Substitutions in a minibinder against an Anaeromyxobacter pyrophosphokinase

The target is 2-amino-4-hydroxy-6-hydroxymethyldihydropteridine pyrophosphokinase from Anaeromyxobacter, an enzyme of folate biosynthesis. The site is an alanine-rich helix face and its neighboring loops, bordered by arginines. All structures and binding effects described here are computed, and none are measured.

Target sequence: MRAYVGVGSNLGDRWANLALAARVLRASPRLAVLRASHVFDTPPMGPPQPRYLNAVLELEAGLTPEALHAVLASAERAAGRRRGLRWGPRTLDLDLLVQGDRVVRTPALTVPHPGIAARRFVLEPFAELAPDLVVPGLGRTVAALLARAPGAPLVVAGLYPL

Starting binder, 86 residues: DEESAERILELLDRLLMLIVAAGDDAAEESYGRIYNRFADPVARGGLSPEQREDLARDLRRFMREHRTTDAQRAVLEQILAELARQ

Predicted complex (target, then binder):
């Protein structure tokens, strides 16, 4: 089943964190990393903090949404441990955006991810991979959501370090 | 304490990989929900006594409701032992 994962990093060696995310996910059981979007340099949301590198990964996932979300959370922490940042600030964000046509609404997990509806730093890289995907529960394609998203087109920082 | 939280988190992650590798969808969904509820609080400095009891209860229910491999059961028992250490 196709799954799309948002990737973000705004601390430490951001490019190395993105490369590590792909390596950890490829090593995970029942996952394959198929494609990546370009990497974008983006402003942070919310309180003052360093700028992000953002991208989207396309996976083949043979897992339930709950298990995939758990694996992504484990991968985030494993990336921090390999960087020597156990218990420190998070250096890698991995967000499950969409998994096939699955819809999950529990306290710990919302699929499709609520950030898809309007966040350009999610939609623009997502649209590079799956512009025609109709987001479950929203009834609109990724491209259509991107056309409505506020803000200017993102700055491309480079190719994803797969 | 922090050492106990670190050990619990390591064991939760180890169990996750064993369950995912086994490919049982019902077990994956059930344990995924447990993991998603408790792993983040553990990572942020541990569980309250109530949360420790809730996690232990959920893991024992998991063991009753799903077949577990010897490897999975060994990790489950280590988690339960660690939770009981306070």

The binder lays its first two helices against the target helix that carries Glu66, Ala70 and Arg77. Each candidate is compared with the parent sequence, meaning the best design up to that point.

The first candidate is R37F, in helix 2, where binder Arg37 only grazes target Ala108. Predicted affinity falls sharply, and no reliable pose emerges. So faint a contact does not explain the loss from trading this charged side chain for an aromatic one.

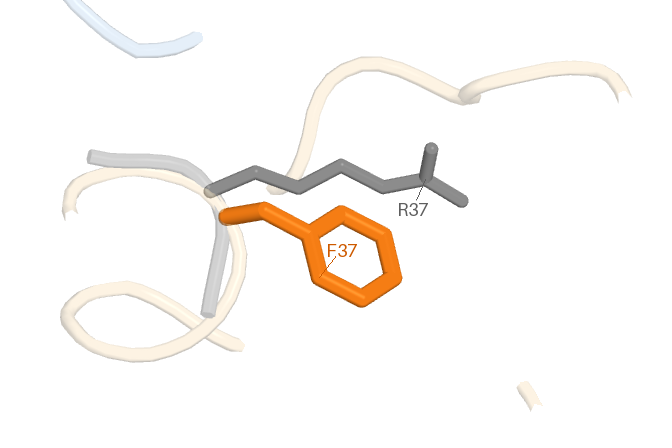
R37F, with no target residue near enough to draw; close-ups show old side chains in gray, new ones in orange and target residues in blue. In every panel, a dashed line is a polar contact in that particular model; the text counts only contacts that most of the models share.

In D13A/V20A/E28D, binder Asp13 starts out hydrogen-bonded to target Ser74 and paired with Arg77 and Arg81, while binder Val20 rests on target Pro29 and Leu63. Binder Glu28 pairs with target Arg30, bonds to the Thr64 backbone and lies against Ala67. The candidate ranks far lower and has no dependable pose. Removing a charge, shrinking a hydrophobic group and shortening an acid could each contribute.

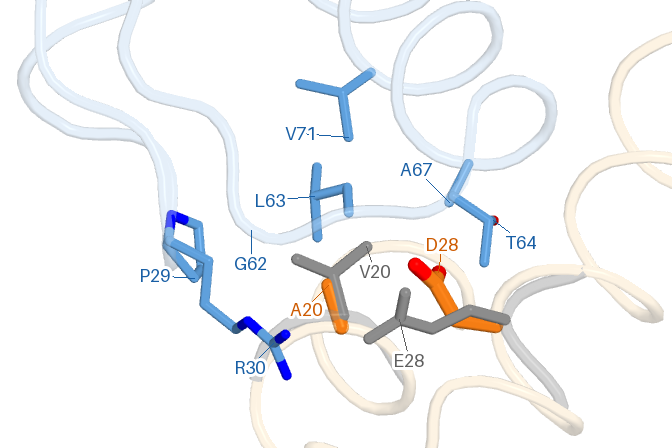
E28D and V20A, overlaid on the parent pose, near target Pro29, Arg30, Leu63, Thr64 and Ala67.

A22G removes a methyl group at the end of helix 1, where binder Ala22 has no lasting target contact. Predicted affinity rises, and A22G enters the parent sequence. Gly22 makes no steady contact either, so the interface offers no explanation, though glycine may ease the turn into helix 2.

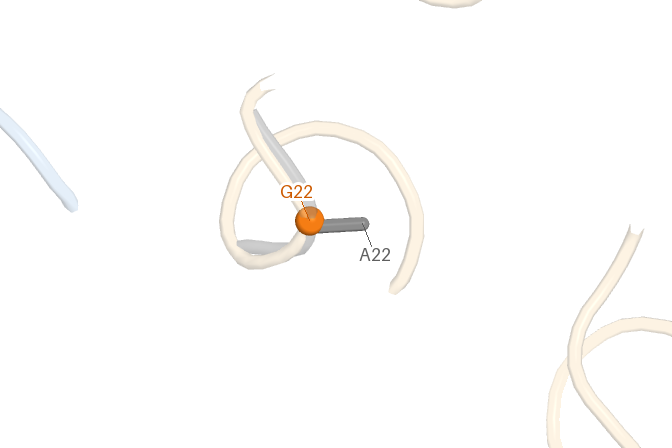
A22G, with no target residue near enough to draw.

E29N replaces a helix 2 glutamate that lies against target Thr64 and the like-charged Glu66. The predicted effect is neutral, and the substitution is not kept. Asn29 touches only Thr64, and binder Asn36 gains a hydrogen bond to Glu66. Relieving the apparent repulsion seems insufficient by itself.

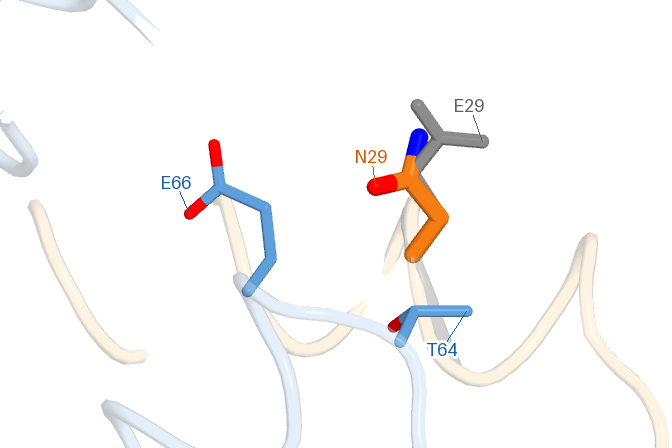
E29N beside target Thr64 and Glu66.

E29N/V42I/A43E combines that substitution with two farther along helix 2. Binder Val42 has no steady contact, and Ala43 only brushes target Arg77 and Trp87. This candidate ranks higher, and all three substitutions join A22G in the parent sequence. Glu43 lies against target Arg77 and Arg81 and forms salt bridges with both, while Ile42 just reaches Trp87. Binder Asn36 again bonds to target Glu66, although binder Arg33 loses its salt bridge there. Since E29N alone is neutral, an acid facing the arginines is a plausible source of the gain, but its effect is not separated from the others.

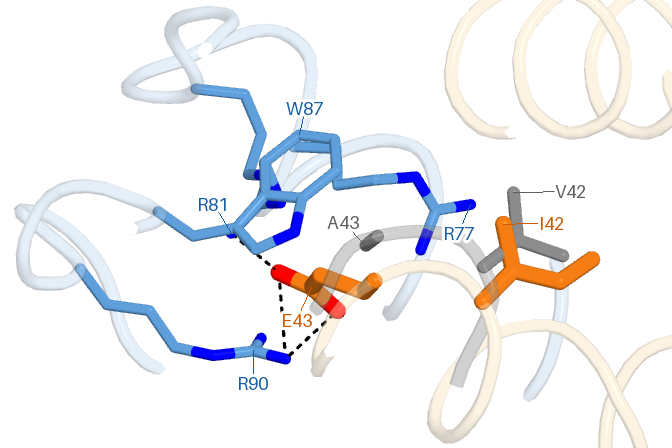
A43E and V42I near target Arg77, Arg81, Trp87 and Arg90.

E53R reverses a charge in helix 3, where binder Glu53 stays clear of the target. Predicted affinity is about the same, and the parent sequence stands. Arg53 also stays clear, which probably explains the indifference, even though binder Arg33 recovers its salt bridge to target Glu66.

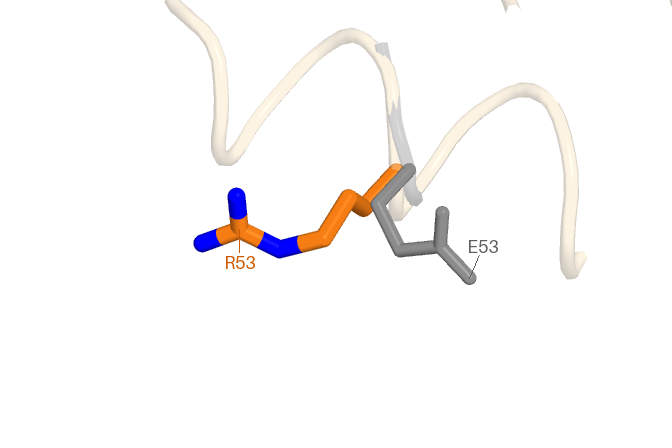
E53R, with no target residue near enough to draw.

G32A/L76I/R85A alters binder Gly32, which skims target Glu66, Ala67 and Ala70 from helix 2, along with Leu76 and Arg85, neither in steady contact. The predicted effect is negative. Ala32 presses on Glu66 and Ala67, while binder Asp25 and Glu28 lose contacts with target Thr64 and binder Asn36 loses a hydrogen bond to Glu66. The added methyl may wedge the helices apart, though the distant substitutions could also matter.

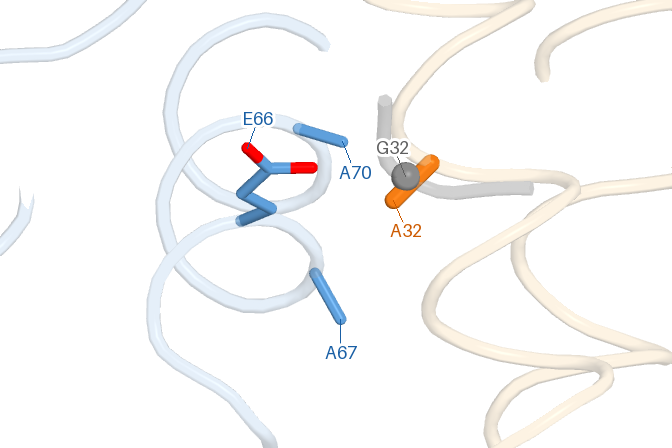
G32A facing target Glu66, Ala67 and Ala70.

E10D shortens a helix 1 acid that has no persistent partner on the target. The candidate ranks level with the parent sequence and is set aside. Asp10 forms salt bridges with target Arg77, Arg81 and Arg86, but binder Tyr35 loses its hydrogen bond to Arg77 and Glu43 its salt bridge to the same residue. The new pairings may simply be replacing old ones.

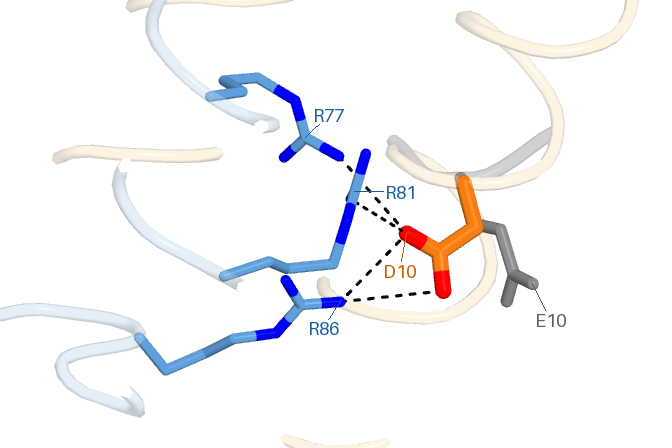
E10D near target Arg77, Arg81 and Arg86.

In E2S/L16G/N36L, binder Glu2 begins against target Leu85, and binder Leu16 covers target Ala70 and Val71. Binder Asn36 hydrogen-bonds to target Glu66 and His69 and sits against Ala70. Predicted affinity is much lower, with no trustworthy pose. Glycine would empty a hydrophobic patch and weaken helix 1, and leucine cannot make asparagine's side-chain hydrogen bonds, but the individual costs are unknown.

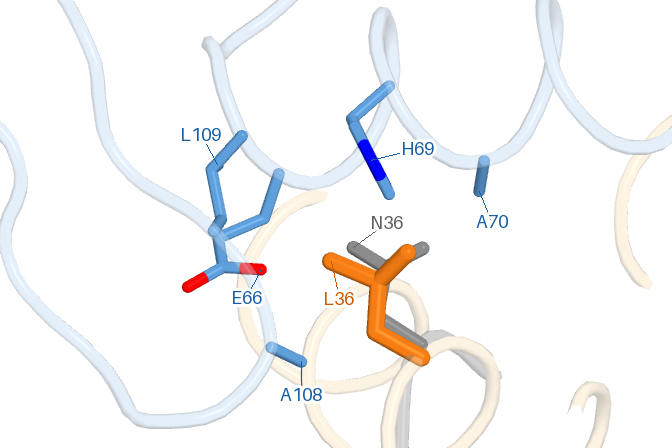
N36L, overlaid on the parent pose, near target Glu66, His69, Ala70, Ala108 and Leu109.

L9S puts a small polar residue in helix 1, where binder Leu9 lies along target Arg77. Predicted affinity falls. Ser9 hydrogen-bonds to Arg77, but binder Glu43 loses both its packing and its salt bridge with that arginine. Leucine probably supports the long side chain of Arg77 in a useful position, a role that a hydrogen bond does not fill.

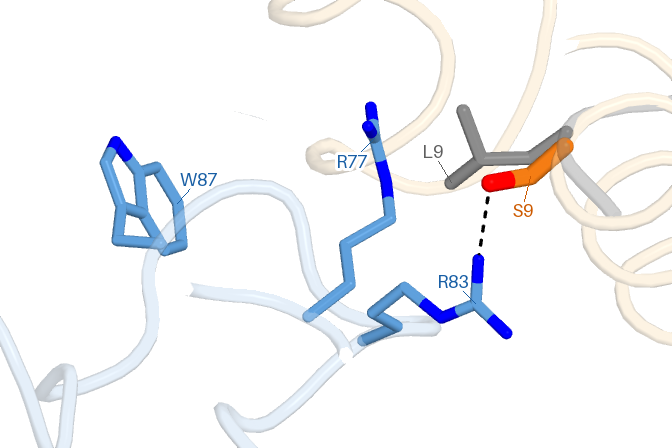
L9S near target Arg77, Arg83 and Trp87.

E3A/R33M/R37E changes binder Glu3, which has no steady contact, Arg33, which leans on target Glu66, and Arg37, at the fringe of target Ala108. The predicted effect is strongly negative. The binder adopts a different pose, in which none of the new residues holds a contact. Losing positive charge near Glu66 may contribute. Both replacements of Arg37 accompany large losses, suggesting a role that its contacts do not reveal.

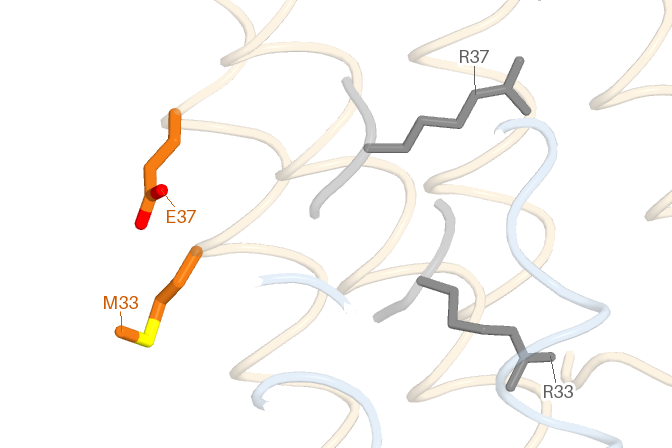
R33M and R37E, with the parent binder overlaid on the new pose and no target residue near enough to draw.

With M17I/E28A/R33I, the outgoing binder residues are Met17, loosely touching target Pro29, Val71 and Ser74; Glu28, engaging target Arg30, Thr64 and Ala67; and Arg33, against target Glu66. Predicted affinity holds steady, and the parent sequence is retained. Ile17 grazes Pro29, Ala28 grazes Ala67 and Ile33 still rests on Glu66. Binder Asn29 gains a hydrogen bond to Thr64, perhaps offsetting lost contacts with that residue and Arg30. Neither the acid at 28 nor the base at 33 appears essential in this combination.

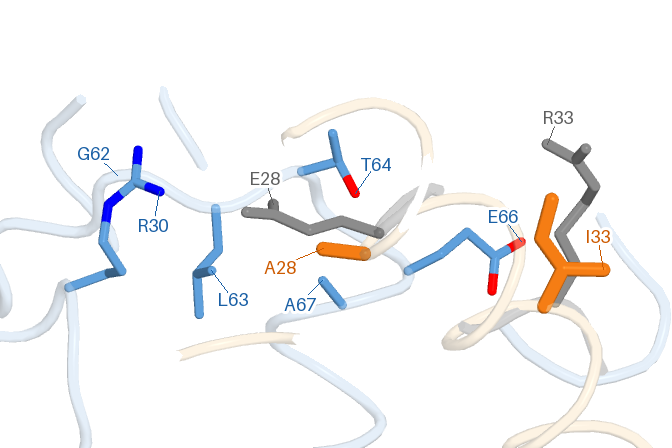
E28A and R33I near target Arg30, Leu63, Thr64, Glu66 and Ala67.

V20Y/G32I/E43I acts across the interface. Binder Val20 sits on target Pro29 and Leu63, with its backbone bonded to Arg30. Binder Gly32 lies close to the target helix, and Glu43 pairs with target Arg77 and Arg81. The candidate ranks much lower, and its pose cannot be placed with confidence. Tyrosine and isoleucine may crowd positions 20 and 32, while Ile43 cannot form salt bridges.

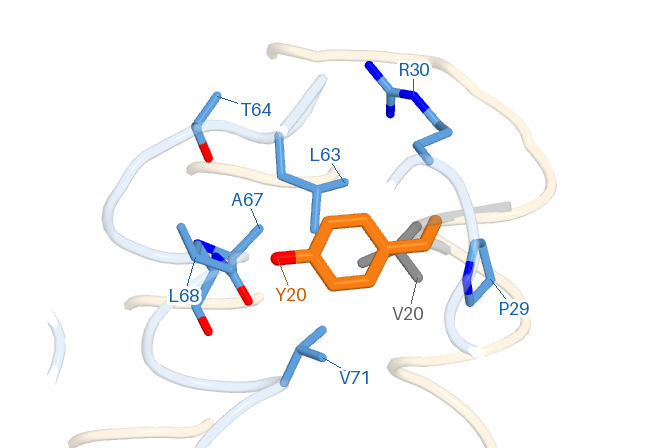
V20Y, overlaid on the parent pose, near target Pro29, Arg30, Leu63, Ala67 and Val71.

E2A/V20I/G32I also enlarges binder Val20, on target Pro29 and Leu63, and Gly32, by the target helix, while trimming Glu2, which touches target Leu85. Predicted affinity is lower. Ile20 preserves valine's contacts, Ala2 brushes Trp87, and Ile32 bears on Glu66 and Ala67. Binder Asp25 and Glu28 again lose contacts with target Thr64, and Asp25 also parts from Arg30. The resemblance to the G32A candidate points to crowding at 32, although that position is never varied alone. A pose survives here, so Ile32 alone probably does not explain the preceding result.

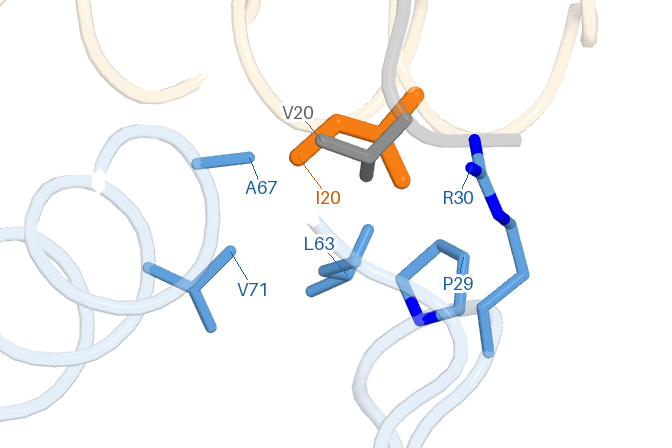
V20I near target Pro29, Arg30, Leu63, Ala67 and Val71.

Y35W enlarges a helix 2 aromatic residue, binder Tyr35, which covers target Ala70 and hydrogen-bonds to Arg77. Predicted affinity drops steeply. Trp35 spreads over Ala70, Ala73 and Ser74 but makes no bond to Arg77. Since the E10D candidate loses that bond with no net cost, the bulk or shape of the larger ring is probably part of the problem.

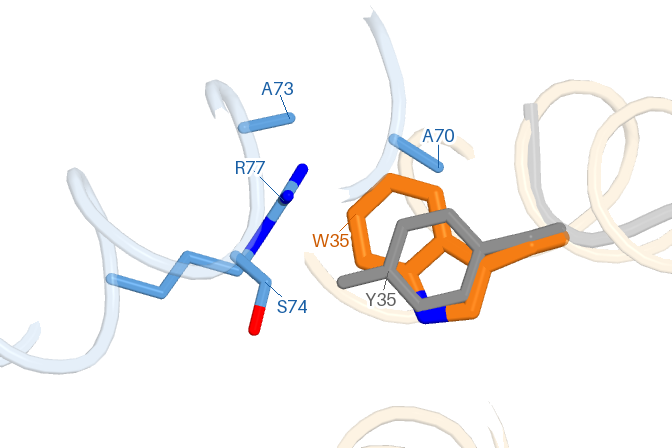
Y35W against target Ala70, Ala73, Ser74 and Arg77.

The best design overall is A22G/E29N/V42I/A43E, which ranks higher than the starting binder and has a confidently predicted interface.

Final sequence: DEESAERILELLDRLLMLIVAGGDDAAENSYGRIYNRFADPIERGGLSPEQREDLARDLRRFMREHRTTDAQRAVLEQILAELARQ

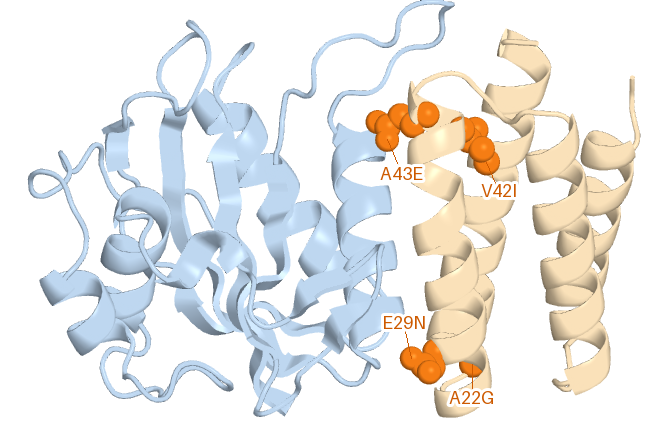
The final complex, with the target in pale blue, the binder in pale orange and side chains that differ from the start as orange spheres.

The predictions favor a binder that fits closely against the target's small helix residues and brings acids to its arginines. Single substitutions support Tyr35 over target Ala70, Leu9 along target Arg77, and Arg37 and Gly22 for reasons the contacts leave open. Evidence from combined substitutions favors aliphatic side chains at binder positions 16, over target Ala70 and Val71, and 20, over Pro29 and Leu63, with valine the safest choice at 20. It also favors glycine at 32, a hydrogen-bonding Asn36 by target Glu66 and His69, and acids at 13 and 43 facing target Arg77 and Arg81.

Binder positions 10, 17, 28, 29, 33 and 53 tolerate at least some change. The predictions argue against adding bulk at 32 or 35, stripping hydrophobic side chains from helix 1, and replacing Arg37. They also caution against valuing a new salt bridge or hydrogen bond without checking which contacts it displaces.